Biochemist: The target is a MarR family DNA-binding transcriptional regulator from Actinomycetes.

Target sequence: MAEESRQAPATVHRLRALTLLLDAAGAAFAARNGLSASDVRALVCLLDRERAGVPASPTWLAGQLRVTTASVTALLDRLERAGHVRRVPRRDDRRRVDVLVQDSAKELGWAFFGPLIDATAAVLDRRSPAERAVIDAFLDDMVAAVDAAGTG

Starting minibinder: SSSDKEQLLLSFLEALKAYKKGDKKAFNDAFYEFFMYALKVVADGEYDSDVQEMTRIMFEMILDFRNNNSFNDFDDEFFRRYRRRRRRR

Predicted starting complex, target first:
């Protein structure tokens, strides 16, 4: 029997289990902070966009979340009321708005991701530089694959 | 630390209790505490097979909550294995 065939399904199962646990933890975190799961997904997208140094718009966000513009408007109203985001007219076209994350959203991001970052660092400290490079390359490939499917 | 592992076990037991009652809010609260303590245990370098098994059972409880509520077999199996390992030490 092909040992490699069994290892590939085991890796896929582990990835699925990890994503389920992270999704459930994110949902529980959201509930504790008076946010819906979609609110948290939106905030993660906006925080990632800010880290990339690229402006975020309501239209872009609707595309990322695969929801209607009306749904994103209601979501942004809720997040702005909670003090997590702010909509600011664009300098080059005041009819368009940029969505900016506020300090409270960044604090939420650190509260959830900080412990995950610490745990990940501790796990990686036990790996050689070569092993870390292989792990990073696999994760880069998986992120690219998911991004390609998401933009399609 | 040994205190983080004790809190991990306590939050795990709270999650089991909430799951048996079908109390989704209590389950989510206990799961969140479990998840955060598990991360601390990992960061402290104290991850072991007991922590791994509790995490696996937590995963199964989440799946069962979304499909059906038939968990008793997992609870008994975990404690039976856990007690065996402690006696052998």
């Amino acid at each position: 029997m092909a040992e490699e065939s069994r290892q590939a399904p085991a890796t896929v199962h582990r990835l699925r289990a990890l994503t389920l646990l992270l999704d459930a933890a994110g949902a529980a975190f959201a509930a504790r902070n008076g946010l819906s799961a979609s609110d948290v997904r939106a905030l993660v997208c906006l925080l990632d966009r800010e880290r990339a140094g690229v402006p975020a718009s309501p239209t872009w966000l609707a595309g990322q979340l695969r929801v209607t513009t009306a749904s994103v408007t209601a979501l942004l109203d809720r997040l702005e009321r909670a003090g997590h985001v702010r909509r600011v007219p664009r300098r080059d076209d005041r009819r368009r708005v940029d969505v900016l994350v506020q300090d409270s959203a960044k604090e939420l991001g650190w509260a959830f991701f900080g412990p995950l970052i610490d745990a990940t660092a501790a796990v990686l400290d036990r790996r050689s530089p070569a092993e870390r490079a292989v792990i990073d390359a696999f994760l880069d490939d998986m992120v690219a694959a998911v991004d390609a499917a998401g933009t399609g | 630390s040994s205190s983080d592992k004790e809190q991990l076990l306590l939050s795990f037991l709270e999650a089991l209790k909430a799951y048996k009652k079908g109390d989704k809010k209590a389950f989510n609260d206990a799961f969140y505490e479990f998840f955060m303590y598990a991360l601390k245990v990992v960061a402290d370098g104290e991850y072991d097979s007991d922590v791994q098994e509790m995490t696996r059972i937590m995963f199964e409880m989440i799946l069962d909550f979304r499909n059906n509520n038939s968990f008793n077999d997992f609870d008994d199996e975990f404690f039976r294995r856990y007690r065996r390992r402690r006696r052998r030490r």

Structural biologist: All structures are computed rather than measured, as is every verdict on whether binding rises, falls or holds.

Biochemist: Will changing the binder's valine 42 to lysine let it engage the target more strongly?

Structural biologist: No, far less strongly, by prediction. Val42, in helix 2, rests against the target's Ala119, while the variant has no reliable placement. A long, charged side chain probably suits that nonpolar spot poorly.

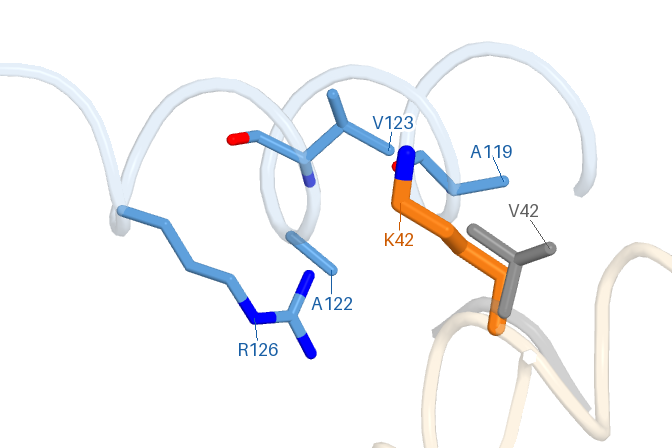
Valine 42 to lysine, overlaid on the baseline pose near Ala119 and Arg126, with the old side chain gray, the new orange and target residues blue. Each close-up shows one of several predicted models, with close polar atoms joined by dashes; the description keeps to bonds found in a majority of the models.

Biochemist: Does phenylalanine 35 to glutamine, also in helix 2, weaken or strengthen binding?

Structural biologist: It greatly weakens predicted binding. The ring covers the target's Leu22 and Ala25. Glutamine's contacts are uncertain, but a polar amide is presumably a poor substitute on this hydrophobic patch.

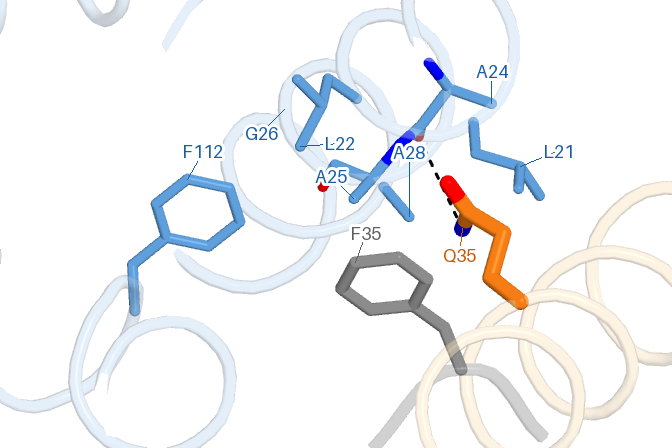
Phenylalanine 35 to glutamine beside the target's Leu22 and Ala25.

Biochemist: Would aspartate 29 to serine, together with leucine 39 to valine, make the binder better?

Structural biologist: Probably not; it looks much worse. In helix 2, Asp29 forms a salt bridge with the target's Arg32, and Leu39 lies against its Pro115, Leu116 and Ala119. Serine drops the charge and valine shortens the reach. The complex becomes uncertain, and either could be responsible.

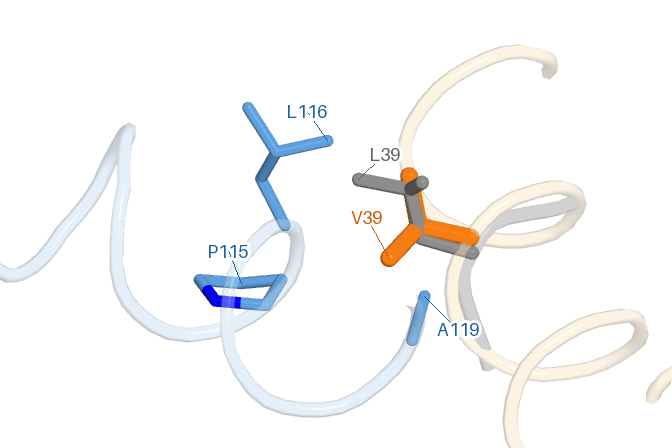
Leucine 39 to valine, overlaid on the baseline pose near the target's Pro115, Leu116 and Ala119.

Biochemist: Would phenylalanine 31 to tyrosine plus phenylalanine 35 to alanine count as affinity maturation?

Structural biologist: No, predicted affinity erodes sharply, leaving no dependable pose. Phe31, in helix 2, sits on the target's Leu21, Ala24 and Ala25. Adding a hydroxyl there or removing the ring at 35 could each spoil hydrophobic packing; this step cannot separate them.

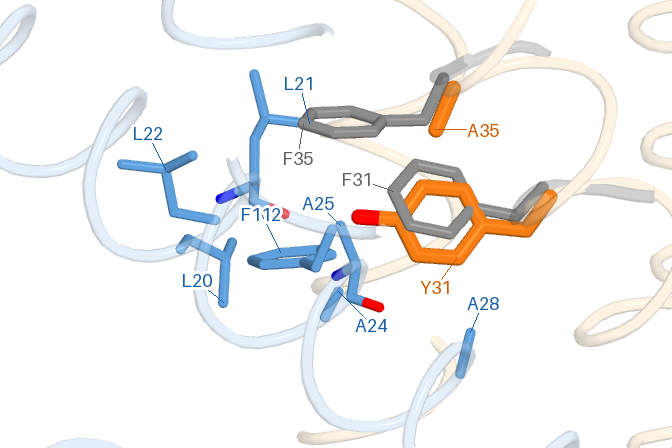
Phenylalanine 31 to tyrosine and phenylalanine 35 to alanine, overlaid on the baseline pose near the target's Leu21, Leu22 and Ala25.

Biochemist: How does phenylalanine 59 to tyrosine, in helix 3, compare with the baseline?

Structural biologist: It probably underperforms by a wide margin. Phe59 meets the target's Ala17, Leu20 and Leu21. Tyrosine's placement is unresolved, but its hydroxyl may bring unwelcome length and polarity to that greasy surface.

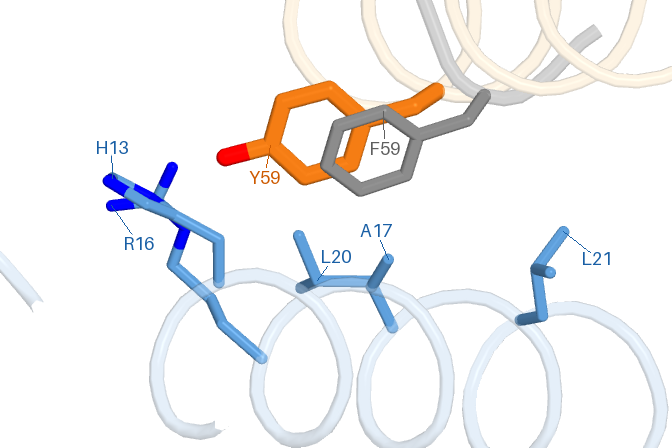
Phenylalanine 59 to tyrosine beside the target's Ala17, Leu20 and Leu21.

Biochemist: Will alanine 43 to methionine give a stronger hold on the target?

Structural biologist: No, a weaker one is predicted. Ala43, in helix 2, lies against the target's Asp118. The variant's pose is uncertain, though I suspect there is little room for a longer side chain.

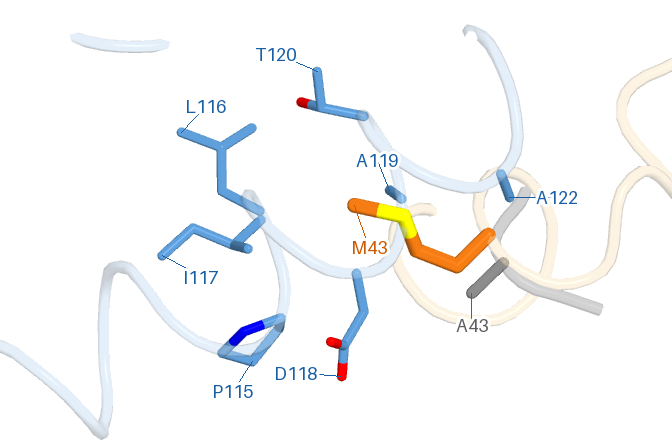
Alanine 43 to methionine, overlaid on the baseline pose near the target's Asp118 and Ala119.

Biochemist: Does methionine 36 to phenylalanine, with alanine 43 to asparagine, weaken or strengthen binding?

Structural biologist: It weakens modelled binding severely. The flexible Met36, in helix 2, leans on the target's Pro115. A rigid ring there, or extra bulk at 43, might disrupt the fit, but with two replacements and no trustworthy pose I cannot say which.

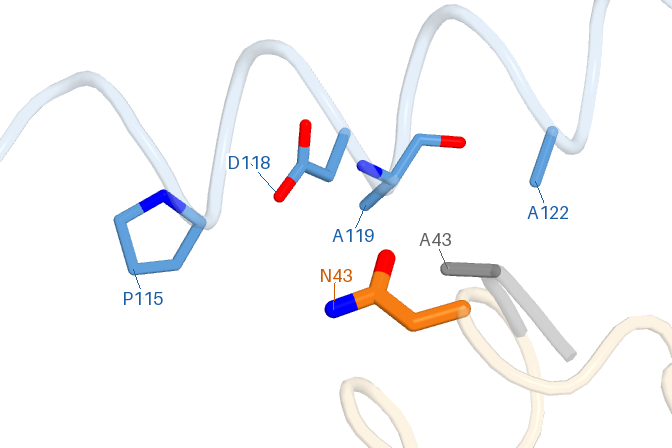
Alanine 43 to asparagine beside the target's Asp118 and Ala119.

Biochemist: Would aspartate 29 to glutamate improve the binder?

Structural biologist: Probably not; it looks worse, and the arrangement becomes unclear. Glutamate keeps the negative charge that pairs with the target's Arg32, so side-chain length seems to matter too.

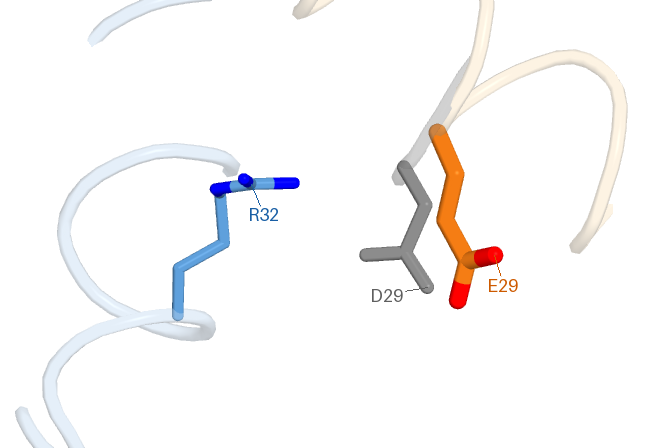
Aspartate 29 to glutamate, overlaid on the baseline pose near the target's Arg32.

Biochemist: Would aspartate 29 to lysine with phenylalanine 59 to tryptophan mature affinity?

Structural biologist: No, computed affinity falls. Lysine would put a positive charge by the target's Arg32, and tryptophan a larger ring by its Leu20 and Leu21. Both are plausible liabilities, but neither is isolated and the pose is doubtful.

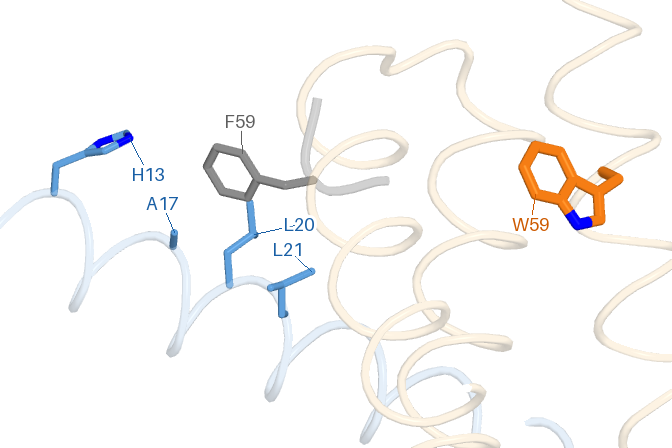
Phenylalanine 59 to tryptophan, overlaid on the baseline pose near the target's Ala17, Leu20 and Leu21.

Biochemist: How does aspartate 29 to proline measure up against the baseline?

Structural biologist: It probably falls far short, with no convincing complex. Proline cannot form the salt bridge to the target's Arg32, and it may also distort helix 2.

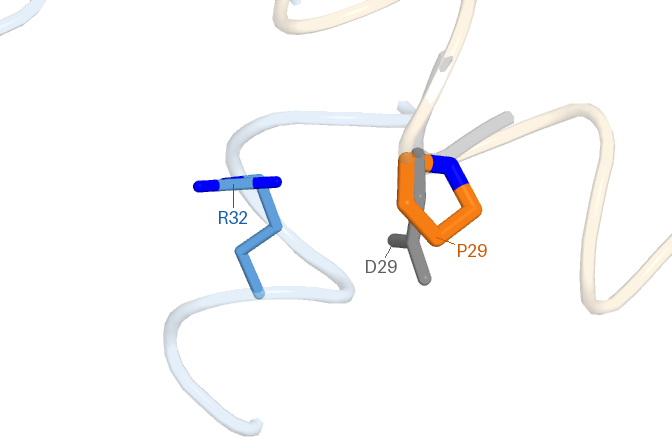
Aspartate 29 to proline, overlaid on the baseline pose near the target's Arg32.

Biochemist: Will phenylalanine 31 to valine let the binder engage more strongly?

Structural biologist: No, much less strongly in the predictions. Its new contacts are uncertain, but valine is likely too short to cover the target's Leu21, Ala24 and Ala25, and its branched shape is less comfortable in a helix.

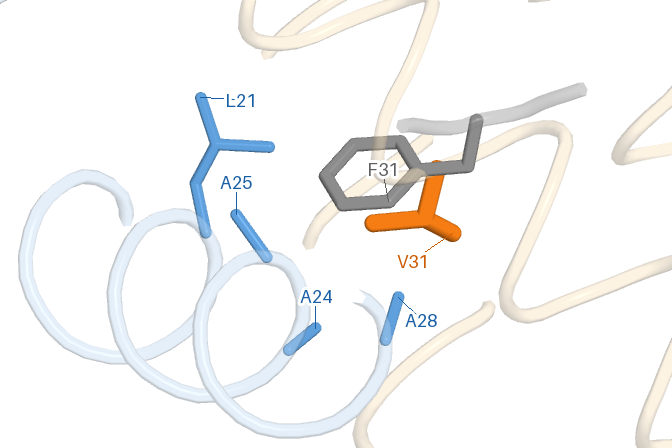
Phenylalanine 31 to valine beside the target's Leu21, Ala24 and Ala25.

Biochemist: Does phenylalanine 31 to lysine weaken or strengthen binding?

Structural biologist: It weakens predicted binding, though less than valine does. Lysine's long carbon chain might partly stand in for the ring despite its charge, but there is no settled pose to confirm that.

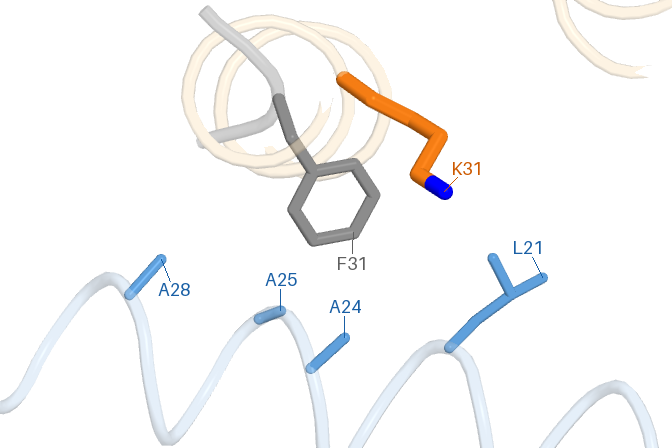
Phenylalanine 31 to lysine, overlaid on the baseline pose near the target's Leu21, Ala24 and Ala25.

Biochemist: Would alanine 43 to phenylalanine make a better binder?

Structural biologist: Probably not; it looks far worse and cannot be placed reliably. As with methionine, crowding near the target's Asp118 is a reasonable inference.

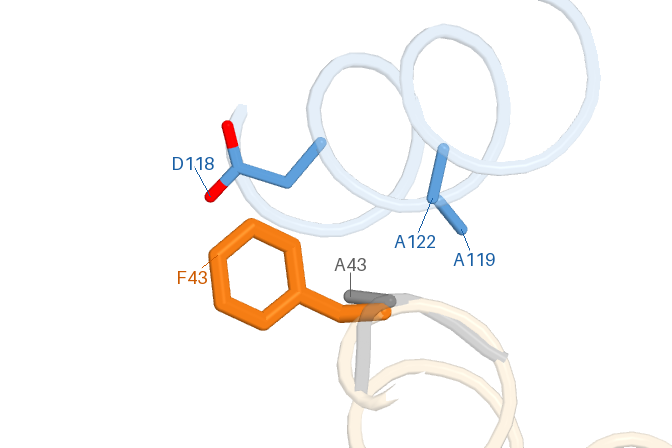
Alanine 43 to phenylalanine, overlaid on the baseline pose near the target's Asp118, Ala119 and Ala122.

Biochemist: Would leucine 63 to valine, in helix 3, be an affinity-maturing change?

Structural biologist: No, predicted affinity stays about flat. Leucine rests on the target's Leu20, whereas valine only grazes it, so that contact seems to contribute little. The starting design remains the baseline.

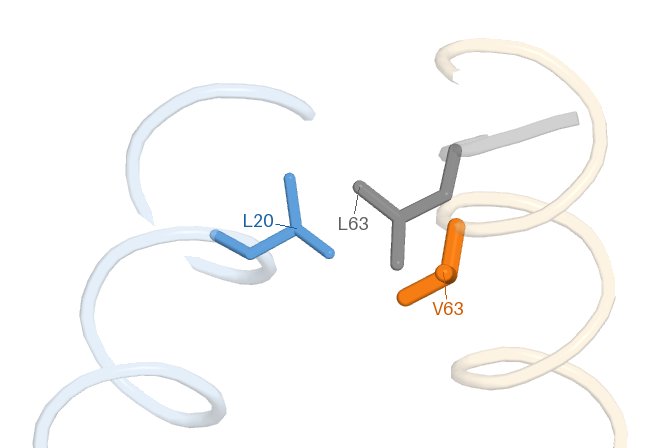
Leucine 63 to valine beside the target's Leu20.

Biochemist: How does phenylalanine 35 to tyrosine, together with phenylalanine 71 to tyrosine, compare with the baseline?

Structural biologist: It probably outperforms it, and both replacements carry forward. Tyr35 keeps the ring's contacts with the target's Leu22 and Ala25 and also reaches its Phe112. Position 71, in a binder loop, has no lasting target contact before or after. The added aromatic packing could explain the gain, though neither replacement appears alone.

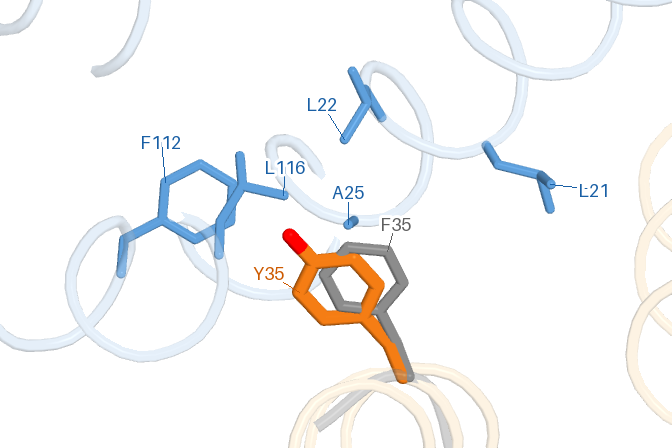
Phenylalanine 35 to tyrosine beside the target's Leu22, Ala25 and Phe112.

Biochemist: Will phenylalanine 59 to isoleucine make this baseline engage more strongly?

Structural biologist: Yes, far more strongly by prediction, so it becomes the new baseline. Phe59 here touches the target's Ala17 and Leu20; isoleucine touches Leu20 and Leu21. Elsewhere, the binder's Ala43 gains a backbone hydrogen bond to the target's Arg126, while Val42 loses its packing against Ala119. A compact, nonpolar side chain may let the binder seat better, consistent with tyrosine's poor showing here.

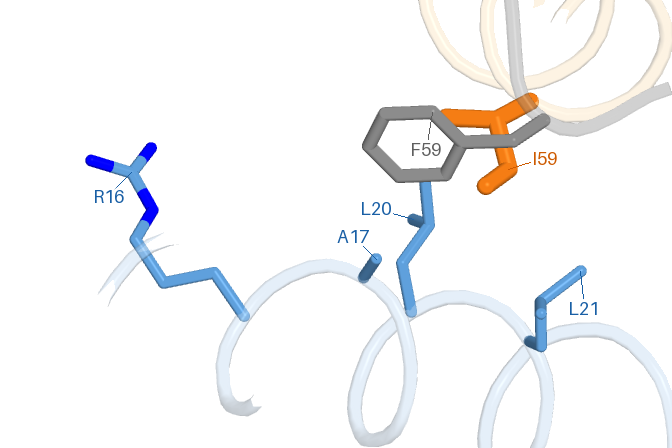
Phenylalanine 59 to isoleucine beside the target's Ala17, Leu20 and Leu21.

Biochemist: Does glycine 45 to methionine weaken or strengthen binding?

Structural biologist: It weakens computed binding markedly. Gly45, in the loop after helix 2, just brushes the target's Arg126. Methionine may crowd that arginine or restrict a turn that needs glycine's flexibility; the pose is too uncertain to tell.

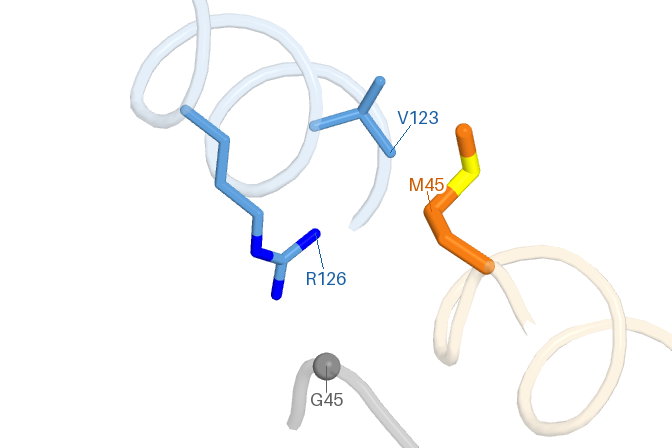
Glycine 45 to methionine, overlaid on the baseline pose near the target's Val123 and Arg126.

Biochemist: Would leucine 63 to phenylalanine make the binder better?

Structural biologist: Probably not; it looks essentially unchanged, so leucine stays. The ring only skims the target's Leu20. The binder also loses packing from Ile59 to Leu20 and from Ala43 to Ala119, and the contacts don't explain why that costs so little.

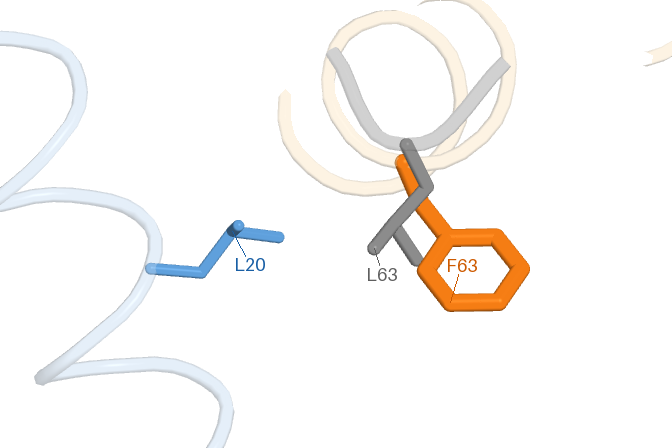
Leucine 63 to phenylalanine beside the target's Leu20.

Biochemist: Which design comes out best overall?

Structural biologist: The one with Tyr35, Ile59 and Tyr71, which is predicted to bind far better than the start, with a confidently modelled interface.

Its sequence: SSSDKEQLLLSFLEALKAYKKGDKKAFNDAFYEFYMYALKVVADGEYDSDVQEMTRIMIEMILDFRNNNSYNDFDDEFFRRYRRRRRRR

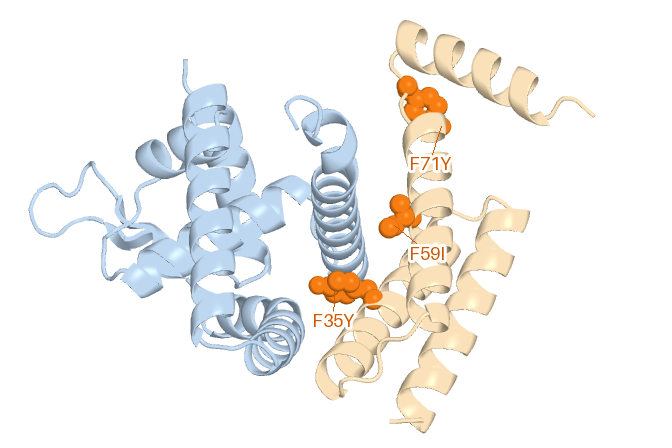
The final complex, with the target pale blue, the binder pale orange and side chains that differ from the start as orange spheres.

Biochemist: So what does this target want from a binder?

Structural biologist: The predictions favor hydrophobic packing along its helices. In the binder's helix 2, that means phenylalanine at 31, over the target's Leu21, Ala24 and Ala25, and an aromatic ring at 35, with tyrosine reaching Phe112. Tyr32, Met36 and Leu39 extend that face, though none is varied alone. In helix 3, they favor compact isoleucine at 59, against the target's Leu20 and Leu21, while 63 tolerates valine, leucine or phenylalanine.

Polar contacts border this patch. The binder's Asp29 and Glu33 pair with the target's Arg32, its Arg66 pairs with the target's Asp23, and the backbone of its Val42 and Ala43 hydrogen-bonds to the target's Arg126. The predictions favor keeping aspartate at 29, alanine at 43 and glycine at 45. They argue against lysine at 31 or 42, a short side chain at 31, losing the ring at 35, tyrosine at 59, and added bulk at 43 or 45.